# A minibinder on the strand and helix surface of an Aerococcus reductase

The binder covered a surface of an Aerococcus reductase, possibly a single domain of the enzyme, where a short strand met a helical stretch bearing both nonpolar and charged side chains. The starting design, a 78-residue minibinder, lay across it with a helix and three strands and also reached the target's C-terminal tail.

Target sequence: MGLLSYLDAYKSMDDLMAEMKRIKTGKRQLYLWRDEETDNIVGIIGFDQDEEKELVLVRYSSVNPSFDQNEITYAMLTALTQEFPMYTISGSLAMSDILKGWALHEQRTMPHIIHHDEEGL

Starting binder: MTLEKLNKLVSVLKKIFKKELTDEIKKNNIEGAKFYIEKVEIEERKKGDKPFYMIVFEFKLIDKNDKSKTLEFVTVVR

The predicted pose of the binder on its target:
């Protein structure tokens, strides 16, 4: 609960209450990361699960400021890929910087451009 | 993951991100703003011997004064 309020998207009470409703009704999945030594919840990761598209879309993550942000965030993302092995795990626009850091942290860099798209609308 | 499935996923993600950006423009009342996807790049990367993909979406946002800004959004696909 308190970790949600660190997110810019949920600083307004109306937006926070709407997100709480999505979680309560199961429209948003929320996983909690518990620190084993303190037994405190130190992180959250919120995602949508689309069974028809076999897609898990990570919407946000939030970590207690007293903890290593990158270490816990990347651990949550890795755990999520293990929890849903038959799904594609991706992220929303809000997760862009975090996912870029996660990819760079866990890889041998080998950029290989496979697909190029020029105009959208 | 196959190339066919990866391309289908890119199409799905384009729709999702277009909606998210449209909603953000509406929420912030950015007058006259419009956008389009200028480029999509798929980067193959590895963790150990297992590949994963970093998909880079470049959006061009154009304000009411025809000034443009490029926004880069990244997602990771396993």
């Amino acid at each position: 609960m308190g970790l949600l309020s660190y997110l810019d998207a949920y600083k307004s009470m109306d937006d926070l209450m709407a997100e709480m409703k999505r979680i309560k009704t199961g429209k948003r999945q929320l996983y909690l990361w518990r620190d084993e030594e303190t037994d405190n919840i130190v992180g959250i990761i919120g995602f949508d699960q689309d069974e028809e598209k076999e897609l898990v879309l990570v919407r946000y993550s939030s970590v207690n400021p007293s903890f290593d942000q990158n270490e816990i965030t990347y651990a949550m993302l890795t755990a999520l890929t293990q929890e849903f092995p038959m799904y594609t795990i991706s992220g929303s626009l809000a997760m862009s910087d975090i996912l870029k850091g996660w990819a760079l942290h866990e890889q041998r860099t080998m950029p290989h451009i496979i697909h190029h798209d020029e105009e959208g609308l | 993951m196959t190339l066919e499935k990866l391309n289908k996923l890119v199409s799905v993600l384009k729709k999702i991100f277009k909606k998210e950006l449209t909603d953000e423009i509406k929420k912030n009342n950015i007058e006259g703003a419009k956008f389009y996807i200028e480029k999509v790049e798929i980067e193959e990367r590895k963790k150990g011997d297992k590949p994963f993909y970093m998909i880079v979406f470049e959006f061009k946002l154009i304000d009411k004064n025809d000034k443009s800004k490029t926004l880069e959004f990244v997602t990771v696909v396993r």

All structures and binding effects here were predicted by modelling, and none should be taken as an experimental result. Each variant was made from the running best and replaced it only by scoring above it.

## Toward the target's C-terminal end

The first variant was R45P+K47R. On binder strand 1, R45 had packed against and hydrogen-bonded to target Q107, while K47 formed a salt bridge with target E106. The pair was predicted to be neutral. The binder shifted, P45 only grazed Q107 and R47 found no lasting partner. Binder F52 gained contact with E106, perhaps offsetting the lost polar interactions.

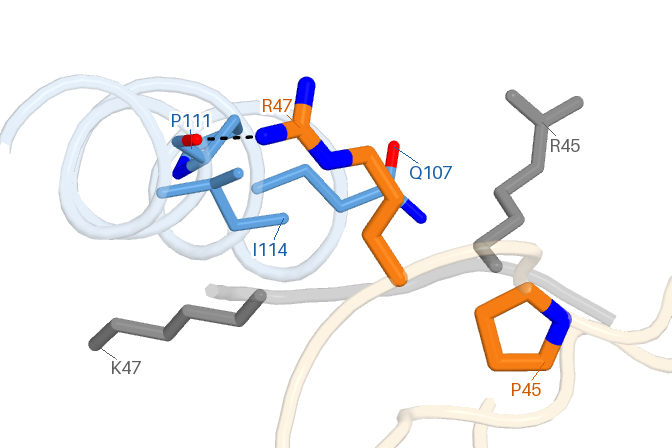
R45P+K47R near target Q107, P111 and I114, with the old binder overlaid on the new pose and old side chains gray, new ones orange and target residues blue. Only one of the repeated predictions is pictured each time, with dashes for its possible hydrogen bonds; the text counts only contacts that most of the models share.

V10L+K14N changed binder helix 1, where V10 had no regular target contact and K14 paired with target D117. Predicted affinity was lower, and the variant could not be placed confidently. Asparagine cannot preserve a salt bridge, but the larger leucine may also have disturbed the binder's own packing.

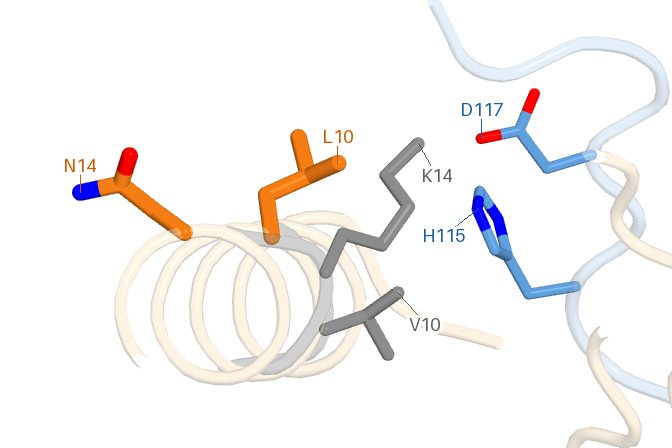
V10L+K14N overlaid on the earlier pose, beside target H115 and D117.

In I42L+R78L, the strand 1 isoleucine had packed against target I114 and shared a backbone hydrogen bond with it, and the terminal arginine had rested on target T81. This variant scored below the running best, with no reliable placement. Either leucine could have been responsible.

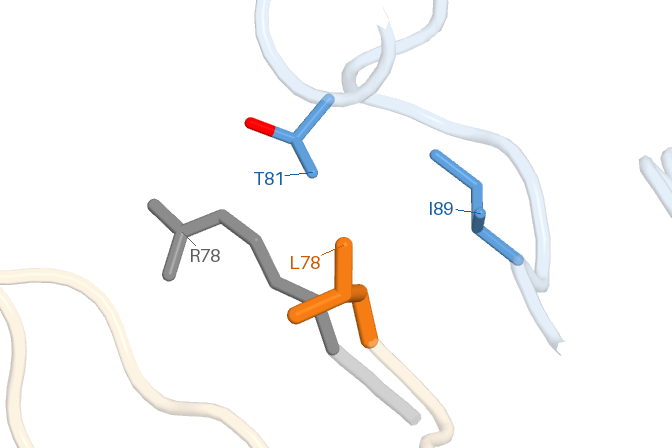
R78L with target T81 and I89.

I42W+R45H revisited the binder residues that touched target I114 and Q107. It was predicted to be neutral. In a shifted pose, H45 still hydrogen-bonded to Q107, but W42 had no persistent contact, suggesting that the link to I114 was dispensable.

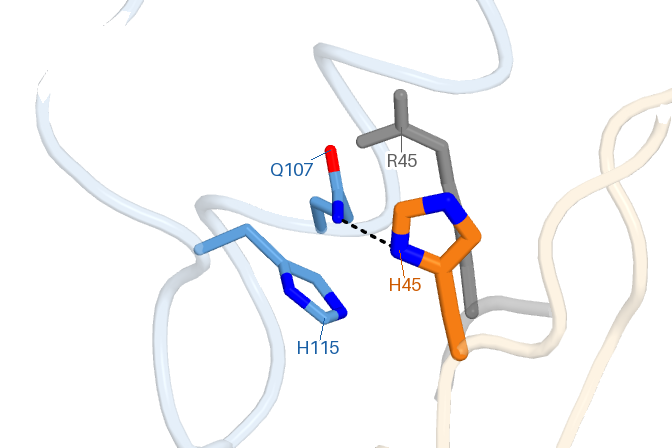
R45H with target Q107 and H115, the old binder overlaid on the new pose.

## Around the target's T88 and L93

L9I+M54R altered a helix 1 leucine lying against target T88 and a strand 2 methionine lying against target A103. The combination was predicted to be deleterious, and its binding mode was uncertain. A charge beside alanine's methyl group may have been costly, as may a β-branched residue in the helix.

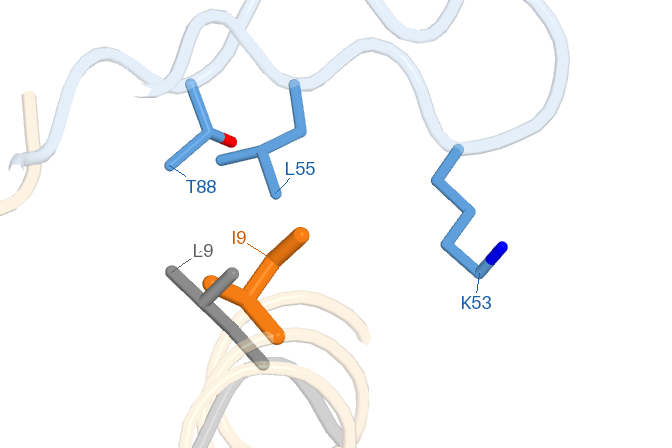
L9I among target K53, L55 and T88.

K18G+F73G removed a helix 1 side chain with no stable target contact and a strand 3 ring that covered target L93 and S96. Predicted affinity fell, and no dependable pose emerged. Losing the ring probably removed useful packing, although glycines can also loosen both helix and sheet.

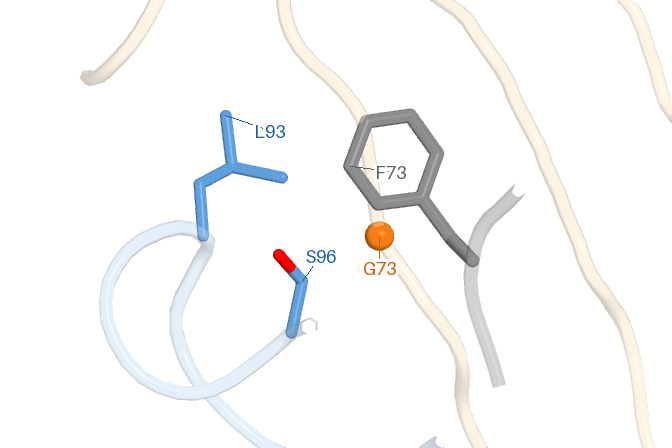
F73G opposite target L93 and S96.

F17V shortened a helix 1 side chain that had leaned on target S92 and L93. It was predicted to be beneficial and became the running best. V17 made no lasting contact, but the binder moved: its F59 reached L93, and its F73 traded target S96 for L57. Binder E20 lost its hold on L93, and binder E72 approached the like-charged target D97. The bulky ring may have obstructed a better overall fit.

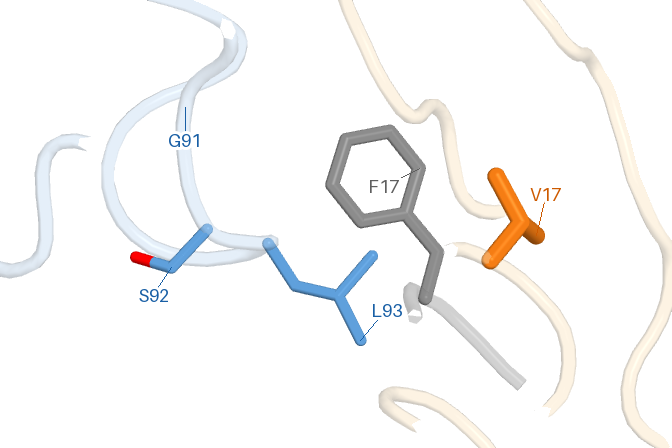
F17V near target G91, S92 and L93.

## Along the target's K100 helix and neighboring strand

M54E replaced the methionine that now lay against target K100. The variant scored far below the running best and had no trustworthy pose. Although a nearby lysine might seem to invite glutamate, methionine probably used its hydrocarbon stem, a poor setting for a partly buried carboxylate.

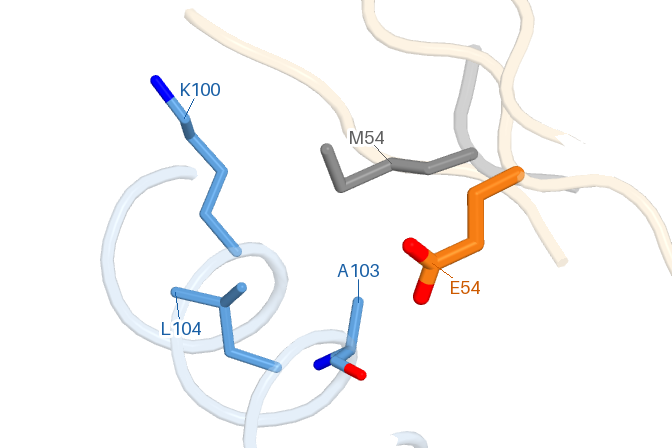
M54E overlaid on the earlier pose, with target K100, A103 and L104.

Next came F52K+T75Q. On binder strand 2, F52 had covered target A103, E106 and Q107; on strand 3, T75 had packed against and hydrogen-bonded to target S90. Predicted affinity was much lower, and the placement was doubtful. Lysine lacks the ring's broad nonpolar face and glutamine may have been too long beside S90, but their effects could not be separated.

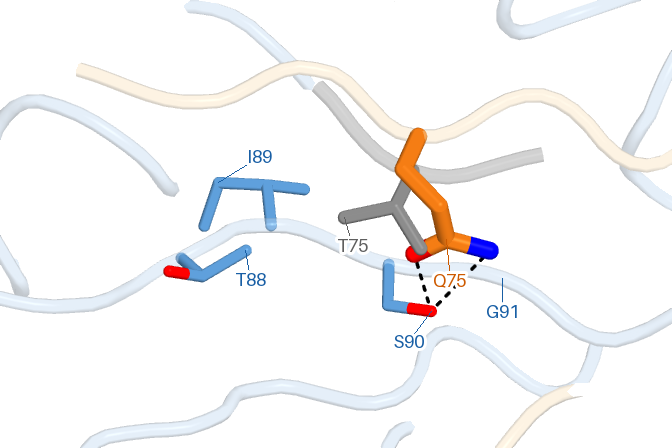
T75Q beside the target strand of T88, I89, S90 and G91.

M54L+E72K changed two binder neighbors of target K100. M54 had packed on it, while E72, on strand 3, had formed a salt bridge with it, sat near target D97 and bonded through its backbone to target S96. The pair was predicted to be strongly deleterious. L54 touched target A103, binder R78 gained a hydrogen bond to target T81, and K72 kept the backbone bond. However, K72 now faced K100, making repulsion a plausible cause.

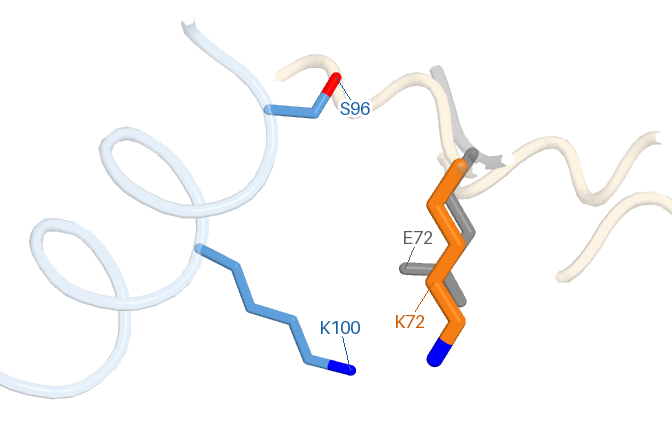
E72K with target S96 and K100.

L13K+G48L involved a helix 1 leucine that brushed target L55 and S90, and a loop glycine with no consistent target contact. It scored well below the running best, leaving the binding mode unresolved. Lysine may have put charge into a nonpolar pocket, or the loop may have needed glycine's flexibility.

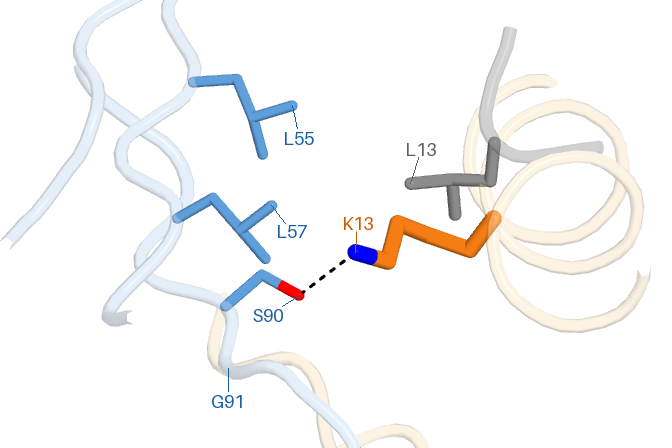
L13K near target L55, L57, S90 and G91.

R45L+E72M exchanged two charged binder residues. R45 had packed on target L104 and Q107 and hydrogen-bonded to the latter, while E72 still sat between target D97 and K100. Predicted affinity was higher, and both mutations were carried forward. L45 lay across target A103, L104 and Q107, and binder K46 gained a backbone bond to Q107. M72 kept the backbone bond to target S96 and packed on S96, D97 and K100. Nonpolar packing and relief of repulsion from D97 may together have outweighed the lost salt bridge.

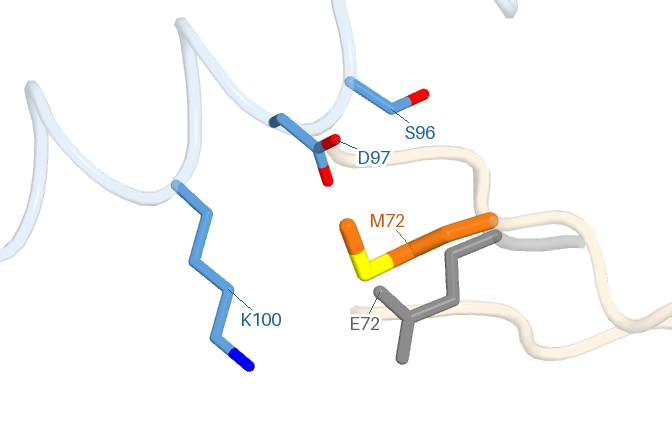
E72M against target S96, D97 and K100.

In V17Q+M54L, the valine had been clear of the target, and the methionine had packed on target K100 and A103. The variant scored above the running best and replaced it. Q17 also stayed clear, and L54 only skimmed those two residues. Binder L13 replaced I16 against target L55. Binder E20 gave up its salt bridge to target R59 but packed on S92 and regained a hydrogen bond to the L93 backbone, which binder E24 stopped touching. These contacts offered no clear explanation, though leucine's tolerance here pointed to E72K as the likelier earlier liability.

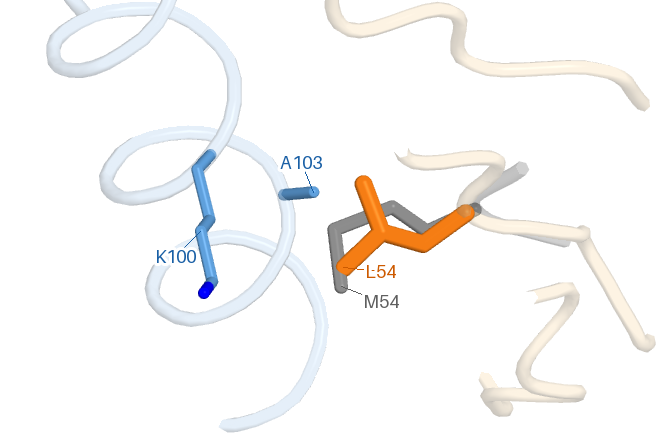
M54L near target K100 and A103.

## Across the binder's sheet

V40I+S68T enlarged residues on strands 1 and 3, neither of which then had a regular target contact. The pair was predicted to be neutral. Both replacements remained away from the interface, as might be expected of such conservative changes.

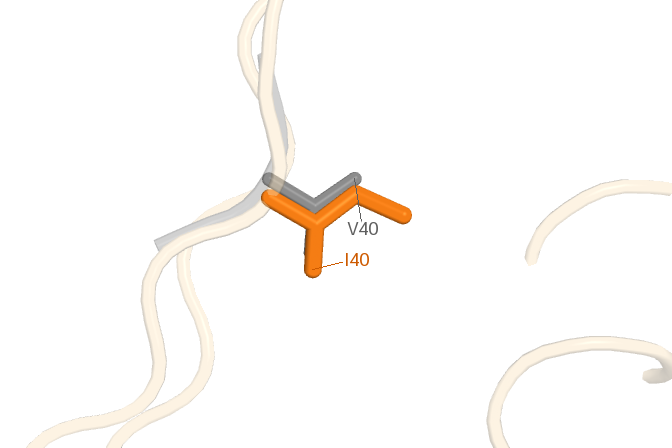
V40I, with no target residue close enough to be drawn.

M72P replaced the methionine lying on target S96, D97 and K100. Predicted affinity was essentially unchanged. Proline lost that packing but kept the backbone bond to S96, so avoiding charge here may have mattered more than side-chain reach.

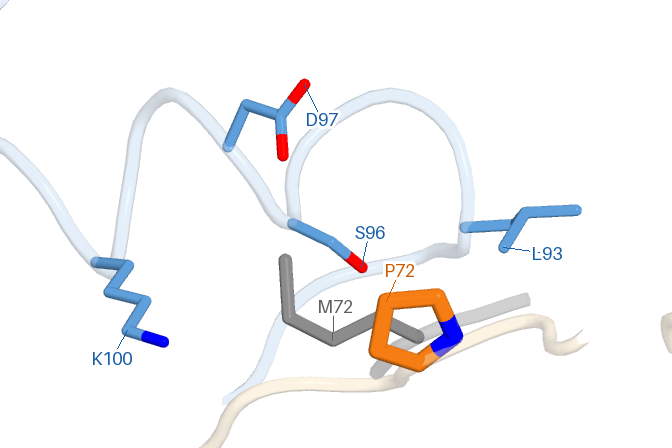
M72P with target L93, S96, D97 and K100.

K46G+F52M changed a strand 1 lysine that grazed target Q107 and the ring covering target A103 and Q107. It scored level with the running best. G46 still grazed Q107, and M52 spanned target W102, A103, E106 and Q107. As the pose shifted, binder L45 and L54 gained packing, V74 took over the S96 backbone bond from M72, and K47 lost its salt bridge. A flexible nonpolar chain could apparently stand in for the ring.

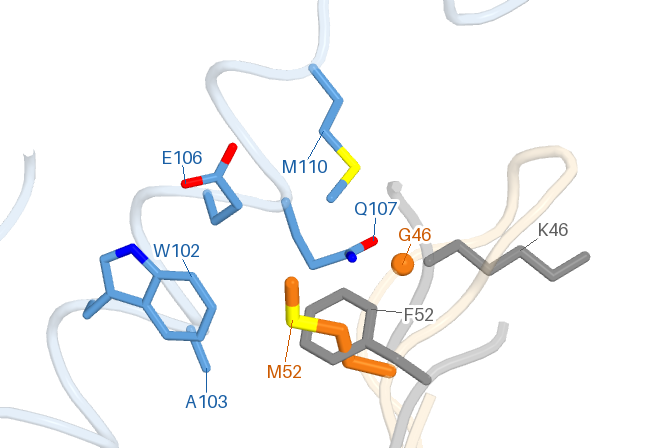
K46G+F52M with target W102, A103, E106, Q107 and M110.

## The interface as a whole

The best design came from V17Q+M54L and differed from the start by F17Q+R45L+M54L+E72M. Its predicted affinity was far higher than the starting binder's, and its interface was modelled with confidence.

Final binder: MTLEKLNKLVSVLKKIQKKELTDEIKKNNIEGAKFYIEKVEIEELKKGDKPFYLIVFEFKLIDKNDKSKTLMFVTVVR

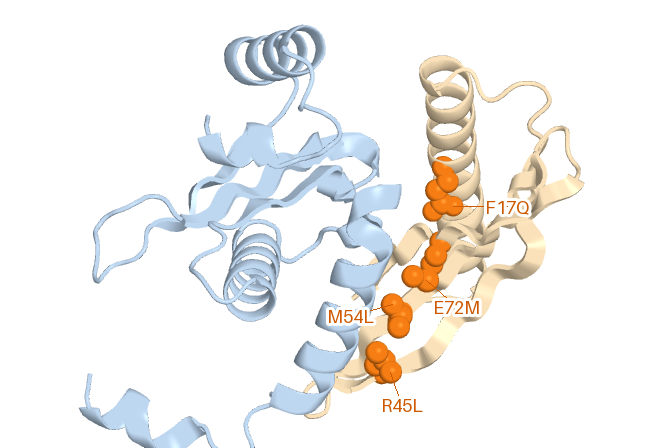
The final complex, with the target pale blue, the binder pale orange and side chains that differ from the start as orange spheres.

The predictions favored a binder that paired with the target's strand and covered the adjoining helical face with uncharged side chains. Binder V74 and V76 made backbone bonds to target G91 and I89, and the small polar T75 met target S90. Binder F73 covered target S92 and L93, while L9 and L13 supplied nonpolar contacts to target T88 and L55. Salt bridges remained from binder K27 to target D15 and from binder K47 to target E106, though the latter appeared dispensable.

Along the helical face, the models favored leucine at binder position 45, phenylalanine or methionine at 52, leucine or methionine at 54, and uncharged methionine or proline at 72. Position 17 did better with something smaller than phenylalanine. The clearest thing to avoid was glutamate at 54. Arginine at 54, lysine at 13, 52 or 72, glycine at 73 and glutamine at 75 were also suspect, although each was tested only alongside another mutation.